Researcher: Which surface does the binder cover? The target is a DUF1652 domain-containing protein from Pseudomonas, and the binder is an 86-residue helical minibinder.

Target: MFLSALELRNIIEHSFLPKRCQCTLSPDLSMTVKVYDNHQTDQLDLVVTGIDATALNGCREINDLIAELRHDLEDHTPGSHVLASKVRAH

Starting binder: SEYEVRLGFIKYFVEFIDITTKIRRIGPGLSEDEAIRVAFAKSPELFRRFLRLLSKVEELHRKNPGDESIKDLLDLLEEMDRAANQ

Modelled complex:
């Protein structure tokens, strides 16, 4: 693997700046990404769970994940109160 | 140092992803490889930084031929280079 778990989390979290992003990797290698609002730091703009971190083993897979997360963030940010659950890396 | 090279890769990769995802949004019919080629054509600086990073990782690999983490990073960058030249 070309990235450590810490490096993978760092890439994902930095991809959403200036929004705060928390990327958590569980022992079963299931990953959760939370993206918070710029103005209300406890308000979630996006939550995606159940991402299979073992599938993120190349440039393409990481690029696709981030593109999907950004797309979902745009769909759910304006006037949305629903936490996103439809985007899952498999 | 390896640490400094890897940190430079992470910063570069975040910017690279930002640019390629924007290109794919504007041109939704583009493959990932095509988006890479467009990104490098529109930003020769992004391509120059990529080549500099590839050169640094190649040097690290030559100095540490048994280090699998360096080899894995080199393999990734070579895959990106091949995508850029298709």
């Amino acid at each position: 693997m070309f990235l450590s778990a810490l490096e993978l989390r760092n890439i994902i979290e930095h991809s959403f700046l200036p929004k705060r992003c928390q990327c958590t990797l569980s022992p079963d290698l299931s990953m959760t990404v939370k993206v918070y609002d710029n103005h209300q730091t406890d308000q979630l703009d996006l939550v995606v769970t159940g991402i299979d971190a073992t599938a993120l083993n190349g440039c393409r897979e990481i690029n696709d994940l981030i593109a999907e997360l950004r797309h979902d963030l745009e769909d759910h940010t304006p006037g949305s109160h629903v936490l996103a659950s439809k985007v899952r890396a498999h | 140092s390896e640490y400094e090279v890897r940190l430079g890769f992470i910063k570069y990769f975040v910017e690279f992803i930002d640019i390629t995802t924007k290109i794919r949004r504007i041109g939704p019919g583009l493959s990932e490889d095509e988006a890479i080629r467009v990104a490098f054509a529109k930003s020769p600086e992004l391509f120059r930084r990529f080549l500099r990073l590839l050169s640094k990782v190649e040097e690290l690999h030559r100095k540490n031929p048994g280090d699998e983490s360096i080899k894995d990073l080199l393999d990734l960058l070579e895959e990106m280079d091949r995508a850029a030249n298709q």

Modeller: It covers two target helices and the N-terminal loop. Target F2, L3, I11, C59, I62 and I66 form a hydrophobic patch, bordered by polar E7, R60, N63, D64 and R70. The binder's first helix lies along it, with its fourth helix near target F2 and C59. All structures and binding outcomes here are predictions, and nothing is measured.

Researcher: With that design as the baseline, what do the binder edits T20V, R25Q and D72W do?

Modeller: Predicted affinity falls sharply, and no reliable pose emerges. In the baseline, T20 hydrogen-bonds to target N63, R25 pairs with target E74, and D72 hydrogen-bonds to the target's M1 backbone. Valine lacks the hydroxyl, glutamine the charge and tryptophan the carboxylate, so any of them could contribute.

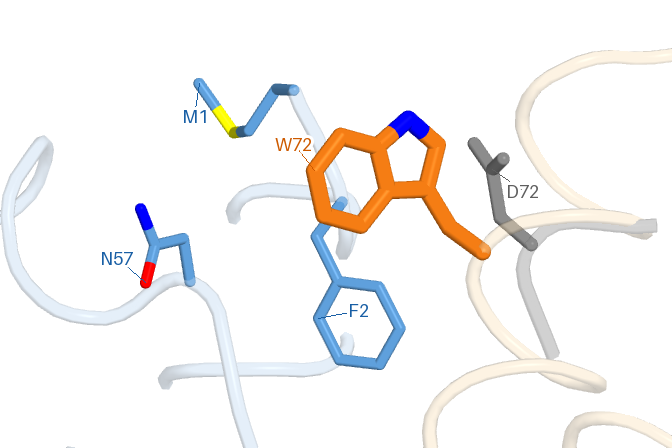
D72W near target M1, F2 and N57, with the old side chain gray, the new one orange and target residues blue. Here and below, any dashes link polar atoms that lie close in one sampled model; the description keeps to bonds found in a majority of the models.

Researcher: What about V14M in the first helix, with L73W in the fourth?

Modeller: That is a large predicted loss, with the binder's placement uncertain. V14 fits against target I11 and H14, while L73 only grazes target F2. Both replacements are bigger and might crowd the interface, but their effects can't be separated.

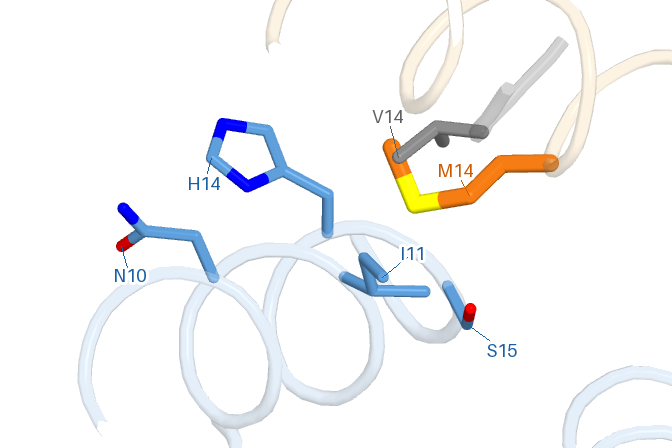
V14M beside target N10, I11, H14 and S15.

Researcher: And D18P with L76I?

Modeller: The pair comes out far behind in the prediction, without a trustworthy pose. D18 forms a salt bridge with target R70; proline removes that charge and tends to disrupt a helix. L76 rests on target F2, G58 and C59, where isoleucine's branch near the backbone may fit poorly.

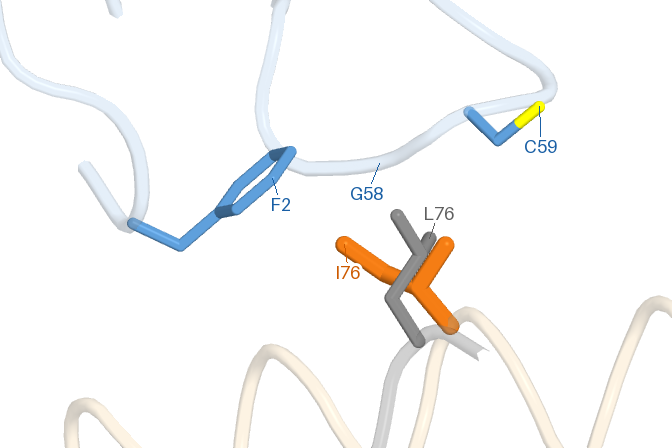
L76I with target F2, G58 and C59.

Researcher: How does R24S fare alongside D72W?

Modeller: It is expected to reduce affinity greatly, and the docking is unresolved. R24 reaches target N63 and D64 with a hydrogen bond and a salt bridge, and serine is short and uncharged. D72W again replaces a backbone hydrogen-bond partner with a bulky ring, though it is not tested alone.

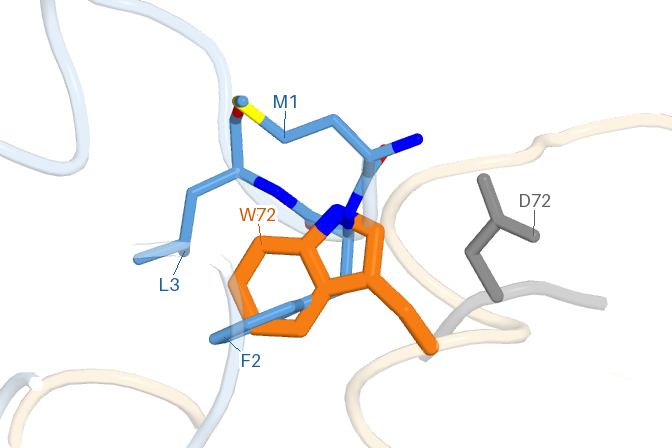
D72W near target M1, F2 and L3, with the variant laid onto the earlier design's pose.

Researcher: Next come F9A, I10V and D72G.

Modeller: Predicted affinity drops steeply, leaving no dependable pose. F9 covers target F2 and L3, I10 lies against target E7 and I11, and D72 meets target M1 and F2. All three side chains shrink, plausibly leaving that end of the patch poorly covered.

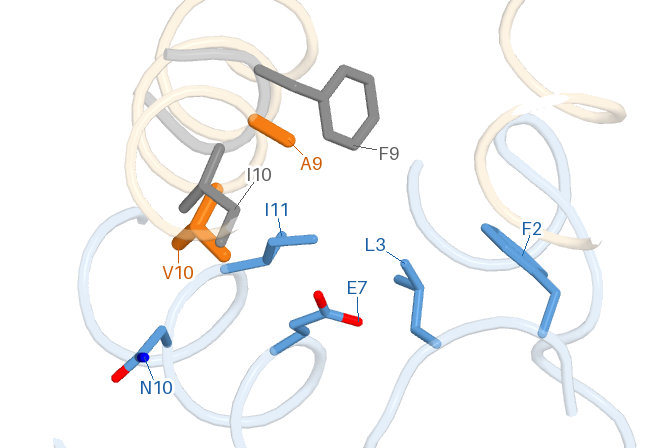
I10V and F9A with target F2, L3, E7, N10 and I11.

Researcher: What happens with I10S, F13L and F16L, all in the first helix?

Modeller: A large predicted loss follows, and the binding mode is unclear. F13 sits centrally on target I11, C59 and I62, and F16 also touches C59. Leucine offers less surface than those rings, and serine puts a polar group near target I11, so weaker hydrophobic packing is a likely cause.

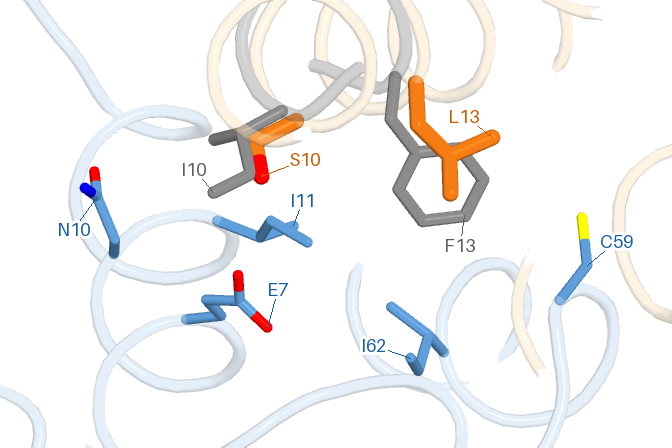
I10S and F13L with target E7, N10, I11, C59 and I62, the variant laid onto the earlier design's pose.

Researcher: And I10V with E45A, in the third helix?

Modeller: Predicted affinity rises, and this becomes the baseline. V10 keeps the contact with target E7 but loses I11, and binder M80 leaves target C59. Position 45 has no lasting target contact before or after. Alanine may favor the helix, but the contacts don't explain the gain. Valine is evidently tolerated at 10, which points toward F9A or D72G in the earlier loss.

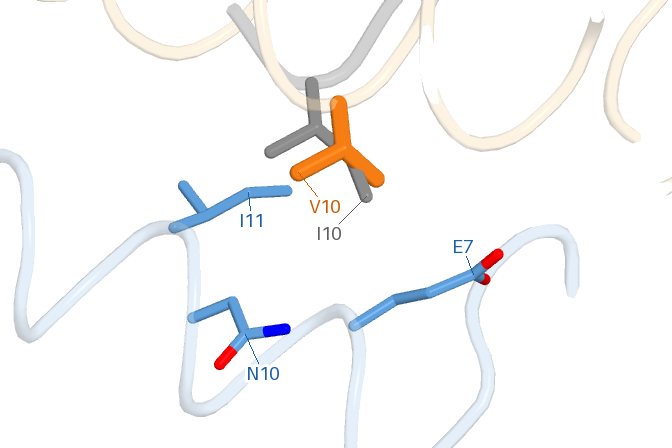
I10V beside target E7, N10 and I11.

Researcher: From there, what do V10A, I17N and D18N do?

Modeller: They come out far behind in the prediction, with no convincing pose. Alanine shortens the side chain resting on target E7. I17 lies on target N63 and I66, and asparagine is a poor partner for the greasy I66. D18N removes the charge that pairs with target R70. The loss could come from any of these.

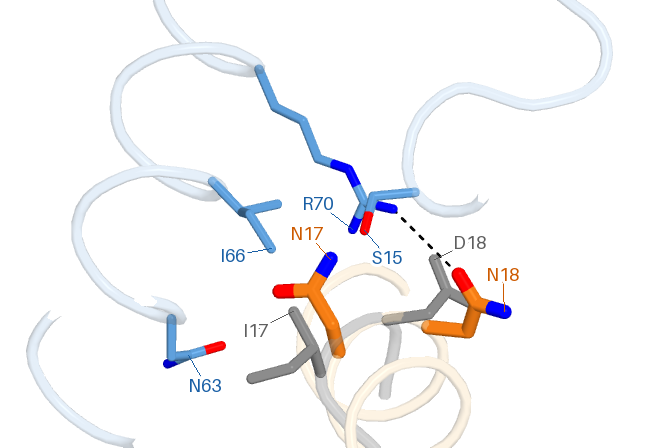
I17N and D18N with target S15, N63, I66 and R70.

Researcher: How about R25G, S69T and L73W?

Modeller: These are expected to enhance affinity, and all three enter the baseline. W73 packs against target C59, whereas L73 lay on target F2. T69 brushes target F2, L3 and C59, where serine brushed M1 and F2. G25 gives up the salt bridge to target E74, so that pairing appears dispensable.

Elsewhere, binder V10 gains target N10 and I11, while binder R6 and F9 lose contacts with target F2. The gain may reflect this resettling, and no single edit can be credited. Since tryptophan can fit at 73, V14M looks more suspect in the earlier pair, although the background differs.

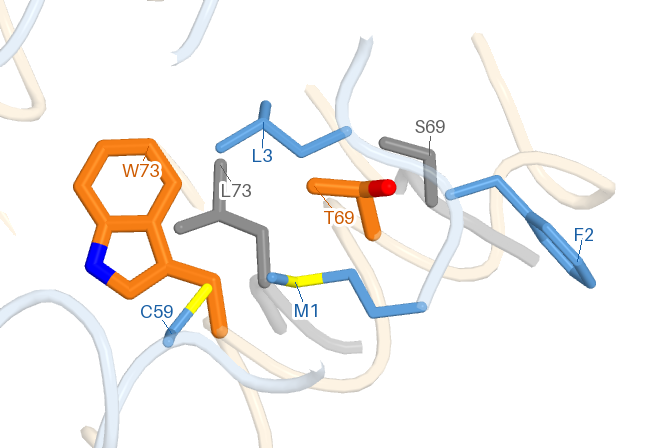
S69T and L73W with target M1, F2, L3 and C59, the old binder laid onto the new pose.

Researcher: What is the result of F13E, W73K and L76I?

Modeller: Predicted affinity falls a long way, and the complex has no reliable arrangement. All three original residues touch target C59, and F13 also covers target I11 and I62. Putting two charges on this hydrophobic surface probably costs too much lost hydration. L76I features in a second loss, again in company.

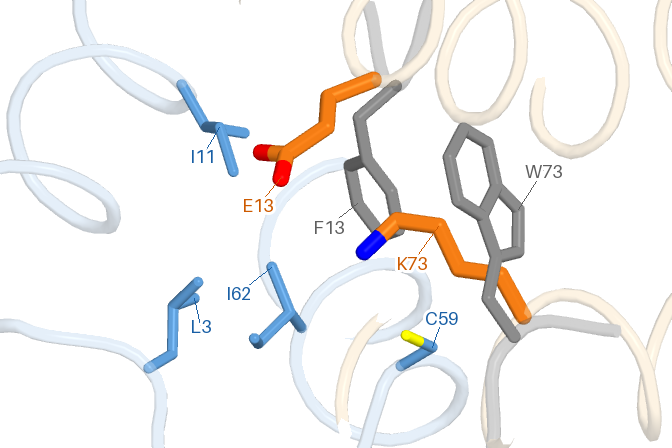
F13E and W73K with target L3, I11, C59 and I62, the variant laid onto the earlier design's pose.

Researcher: And F9Q, F16T and T69V?

Modeller: The predicted loss is large. Q9 lets go of target L3, and T16 only skims target N63, which F16 packed against. V69 sits more firmly on target F2 and L3, and binder Y3 gains target L6, but these apparently don't make up for losing two aromatic rings.

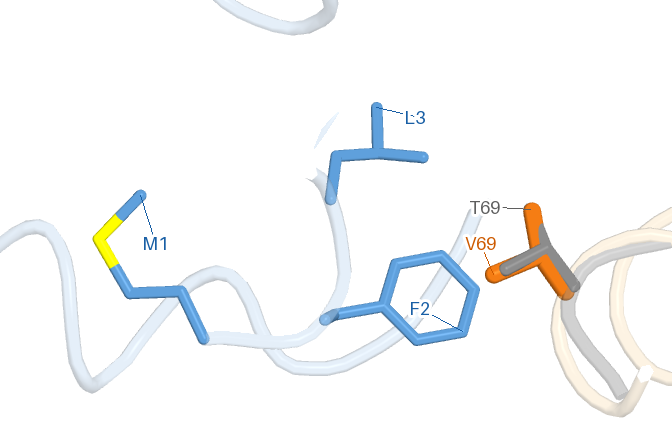
T69V near target M1, F2 and L3.

Researcher: What about F47Y in the third helix, with L76E?

Modeller: That variant lands far behind in the prediction. Position 47 stays off the interface. L76 lay on target C59 and R60; E76 instead meets target F2 and G58 and hydrogen-bonds to the C59 backbone. Meanwhile binder T20 loses target N63, and binder R24 loses its salt bridge to target D64. Glutamate may pull the binder out of register, though an internal effect of Y47 is possible.

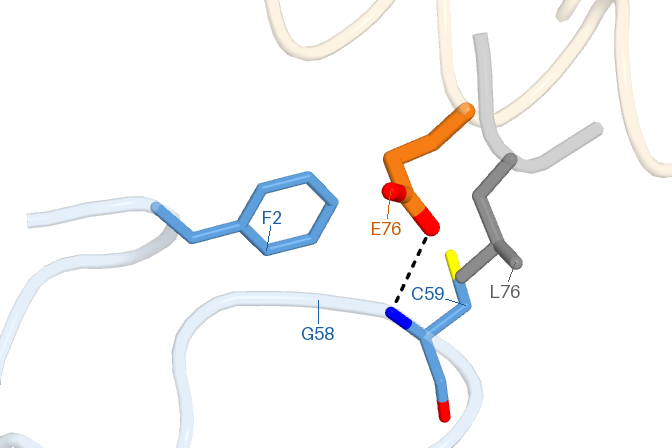
L76E with target F2, G58 and C59, the old binder laid onto the new pose.

Researcher: How do F16A, T21E and R24E turn out?

Modeller: They are expected to reduce affinity sharply, and the pose is in doubt. Alanine removes the ring resting on target N63, and T21E replaces a hydrogen-bond partner of target R70. R24E reverses the charge facing target D64, so repulsion is a plausible contributor.

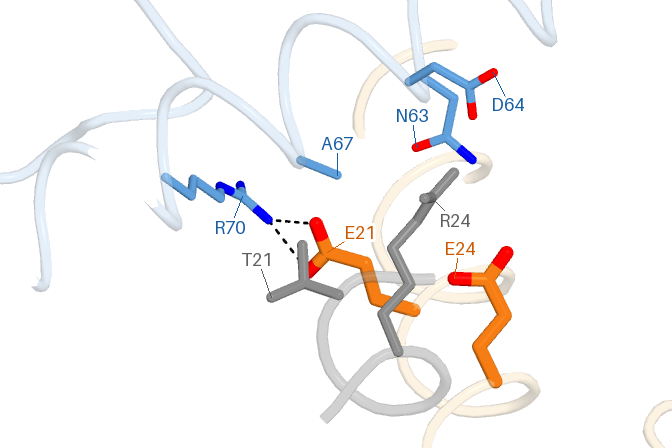
T21E and R24E with target N63, D64, A67 and R70.

Researcher: Next are G66D in a loop, with W73L and M80Y in the fourth helix.

Modeller: Predicted affinity rises greatly, making this the baseline. L73, the starting residue restored, packs on target C59 as tryptophan did. Y80 lightly touches target R60 and N63, where M80 had no steady contact, and position 66 stays clear of the target. Binder F9 gains target C59 and binder T69 settles on target L3, although binder F16 and T20 lose packing on target N63. The smaller leucine may let its neighbors close in, but these modest changes don't fully explain the gain or isolate its source.

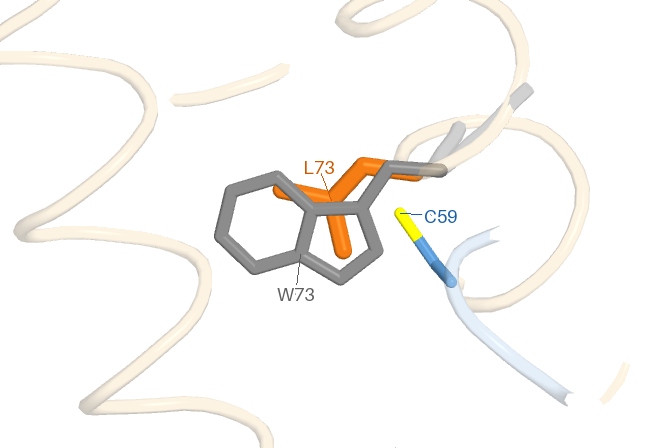
W73L beside target C59.

Researcher: What do F9W, L76M and E79D do?

Modeller: They bring a large predicted loss. W9 keeps target L3 and C59 and adds F2, and M76 keeps target C59 and R60. However, the shorter D79 loses the salt bridge that E79 makes with target R60, and binder T69 slips off target L3. The missing bridge is a reasonable suspect, but either hydrophobic replacement might also fit less well.

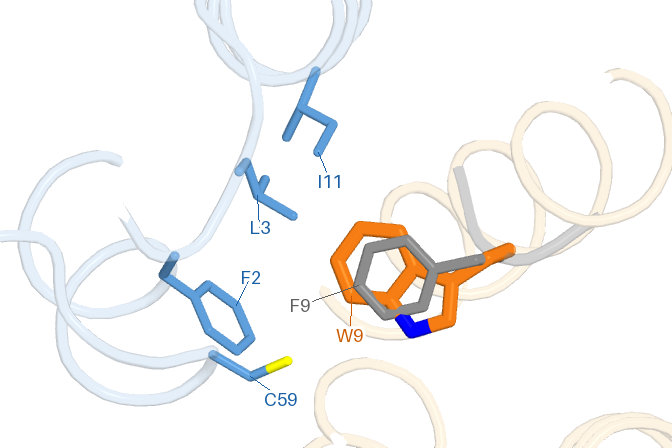
F9W with target F2, L3, I11 and C59.

Researcher: And R6I with E32K, in the second helix?

Modeller: Predicted affinity falls heavily, with no credible pose. R6 pairs with target E7, and E32 with target R60. Isoleucine removes one salt bridge, while lysine turns the other into a likely repulsion.

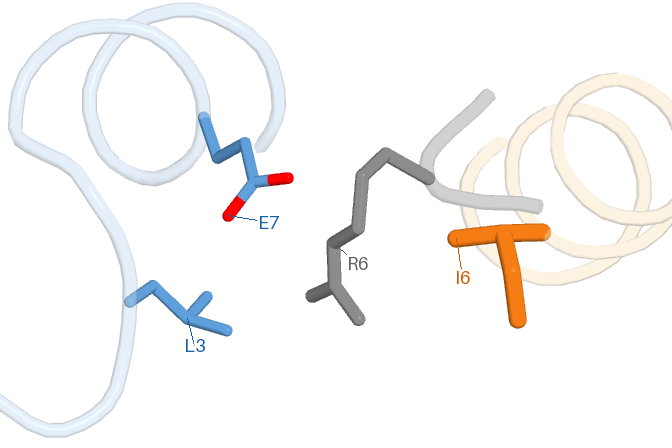
R6I near target L3 and E7, with the variant laid onto the earlier design's pose.

Researcher: Which design is best overall?

Modeller: The baseline carrying I10V, R25G, E45A, G66D, S69T and M80Y. It comes out far ahead of the start in the prediction, with a confidently modelled interface.

Final binder: SEYEVRLGFVKYFVEFIDITTKIRGIGPGLSEDEAIRVAFAKSPALFRRFLRLLSKVEELHRKNPDDETIKDLLDLLEEYDRAANQ

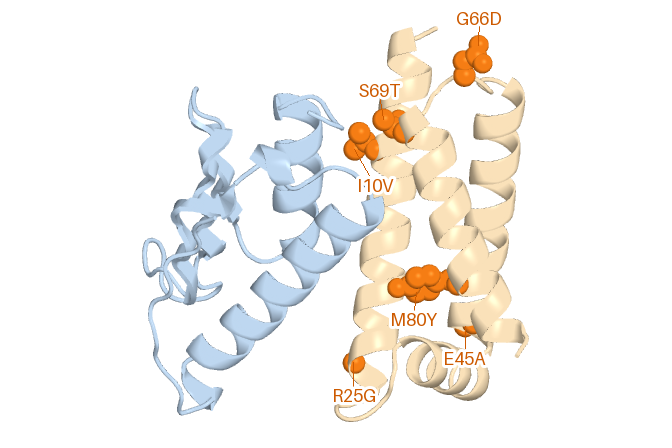
The whole final complex, with the target pale blue, the binder pale orange and side chains that differ from the start as orange spheres.

Researcher: So what does this target want from a binder?

Modeller: The predictions favor a hydrophobic center with matched charges around it. Binder F9 and F13 lay aromatic rings over target L3, I11, C59 and I62. Aliphatic V10, V14 and I17 cover target I11 and I66, while L73 and L76 flank target C59. At the target's N-terminal loop, binder T69 and D72 pack on F2, and D72 now hydrogen-bonds to the target's C59 backbone.

Around the rim, the predictions favor arginines at binder 6 and 24 facing target E7 and D64, glutamates at 32 and 79 facing target R60, and threonine at 20 for target N63. They disfavor charged or polar residues over the hydrophobic patch, resizing the rings at 9 and 13, proline in the first helix, and removing or reversing those rim charges. Because the edits come in groups, each single-position preference remains an inference.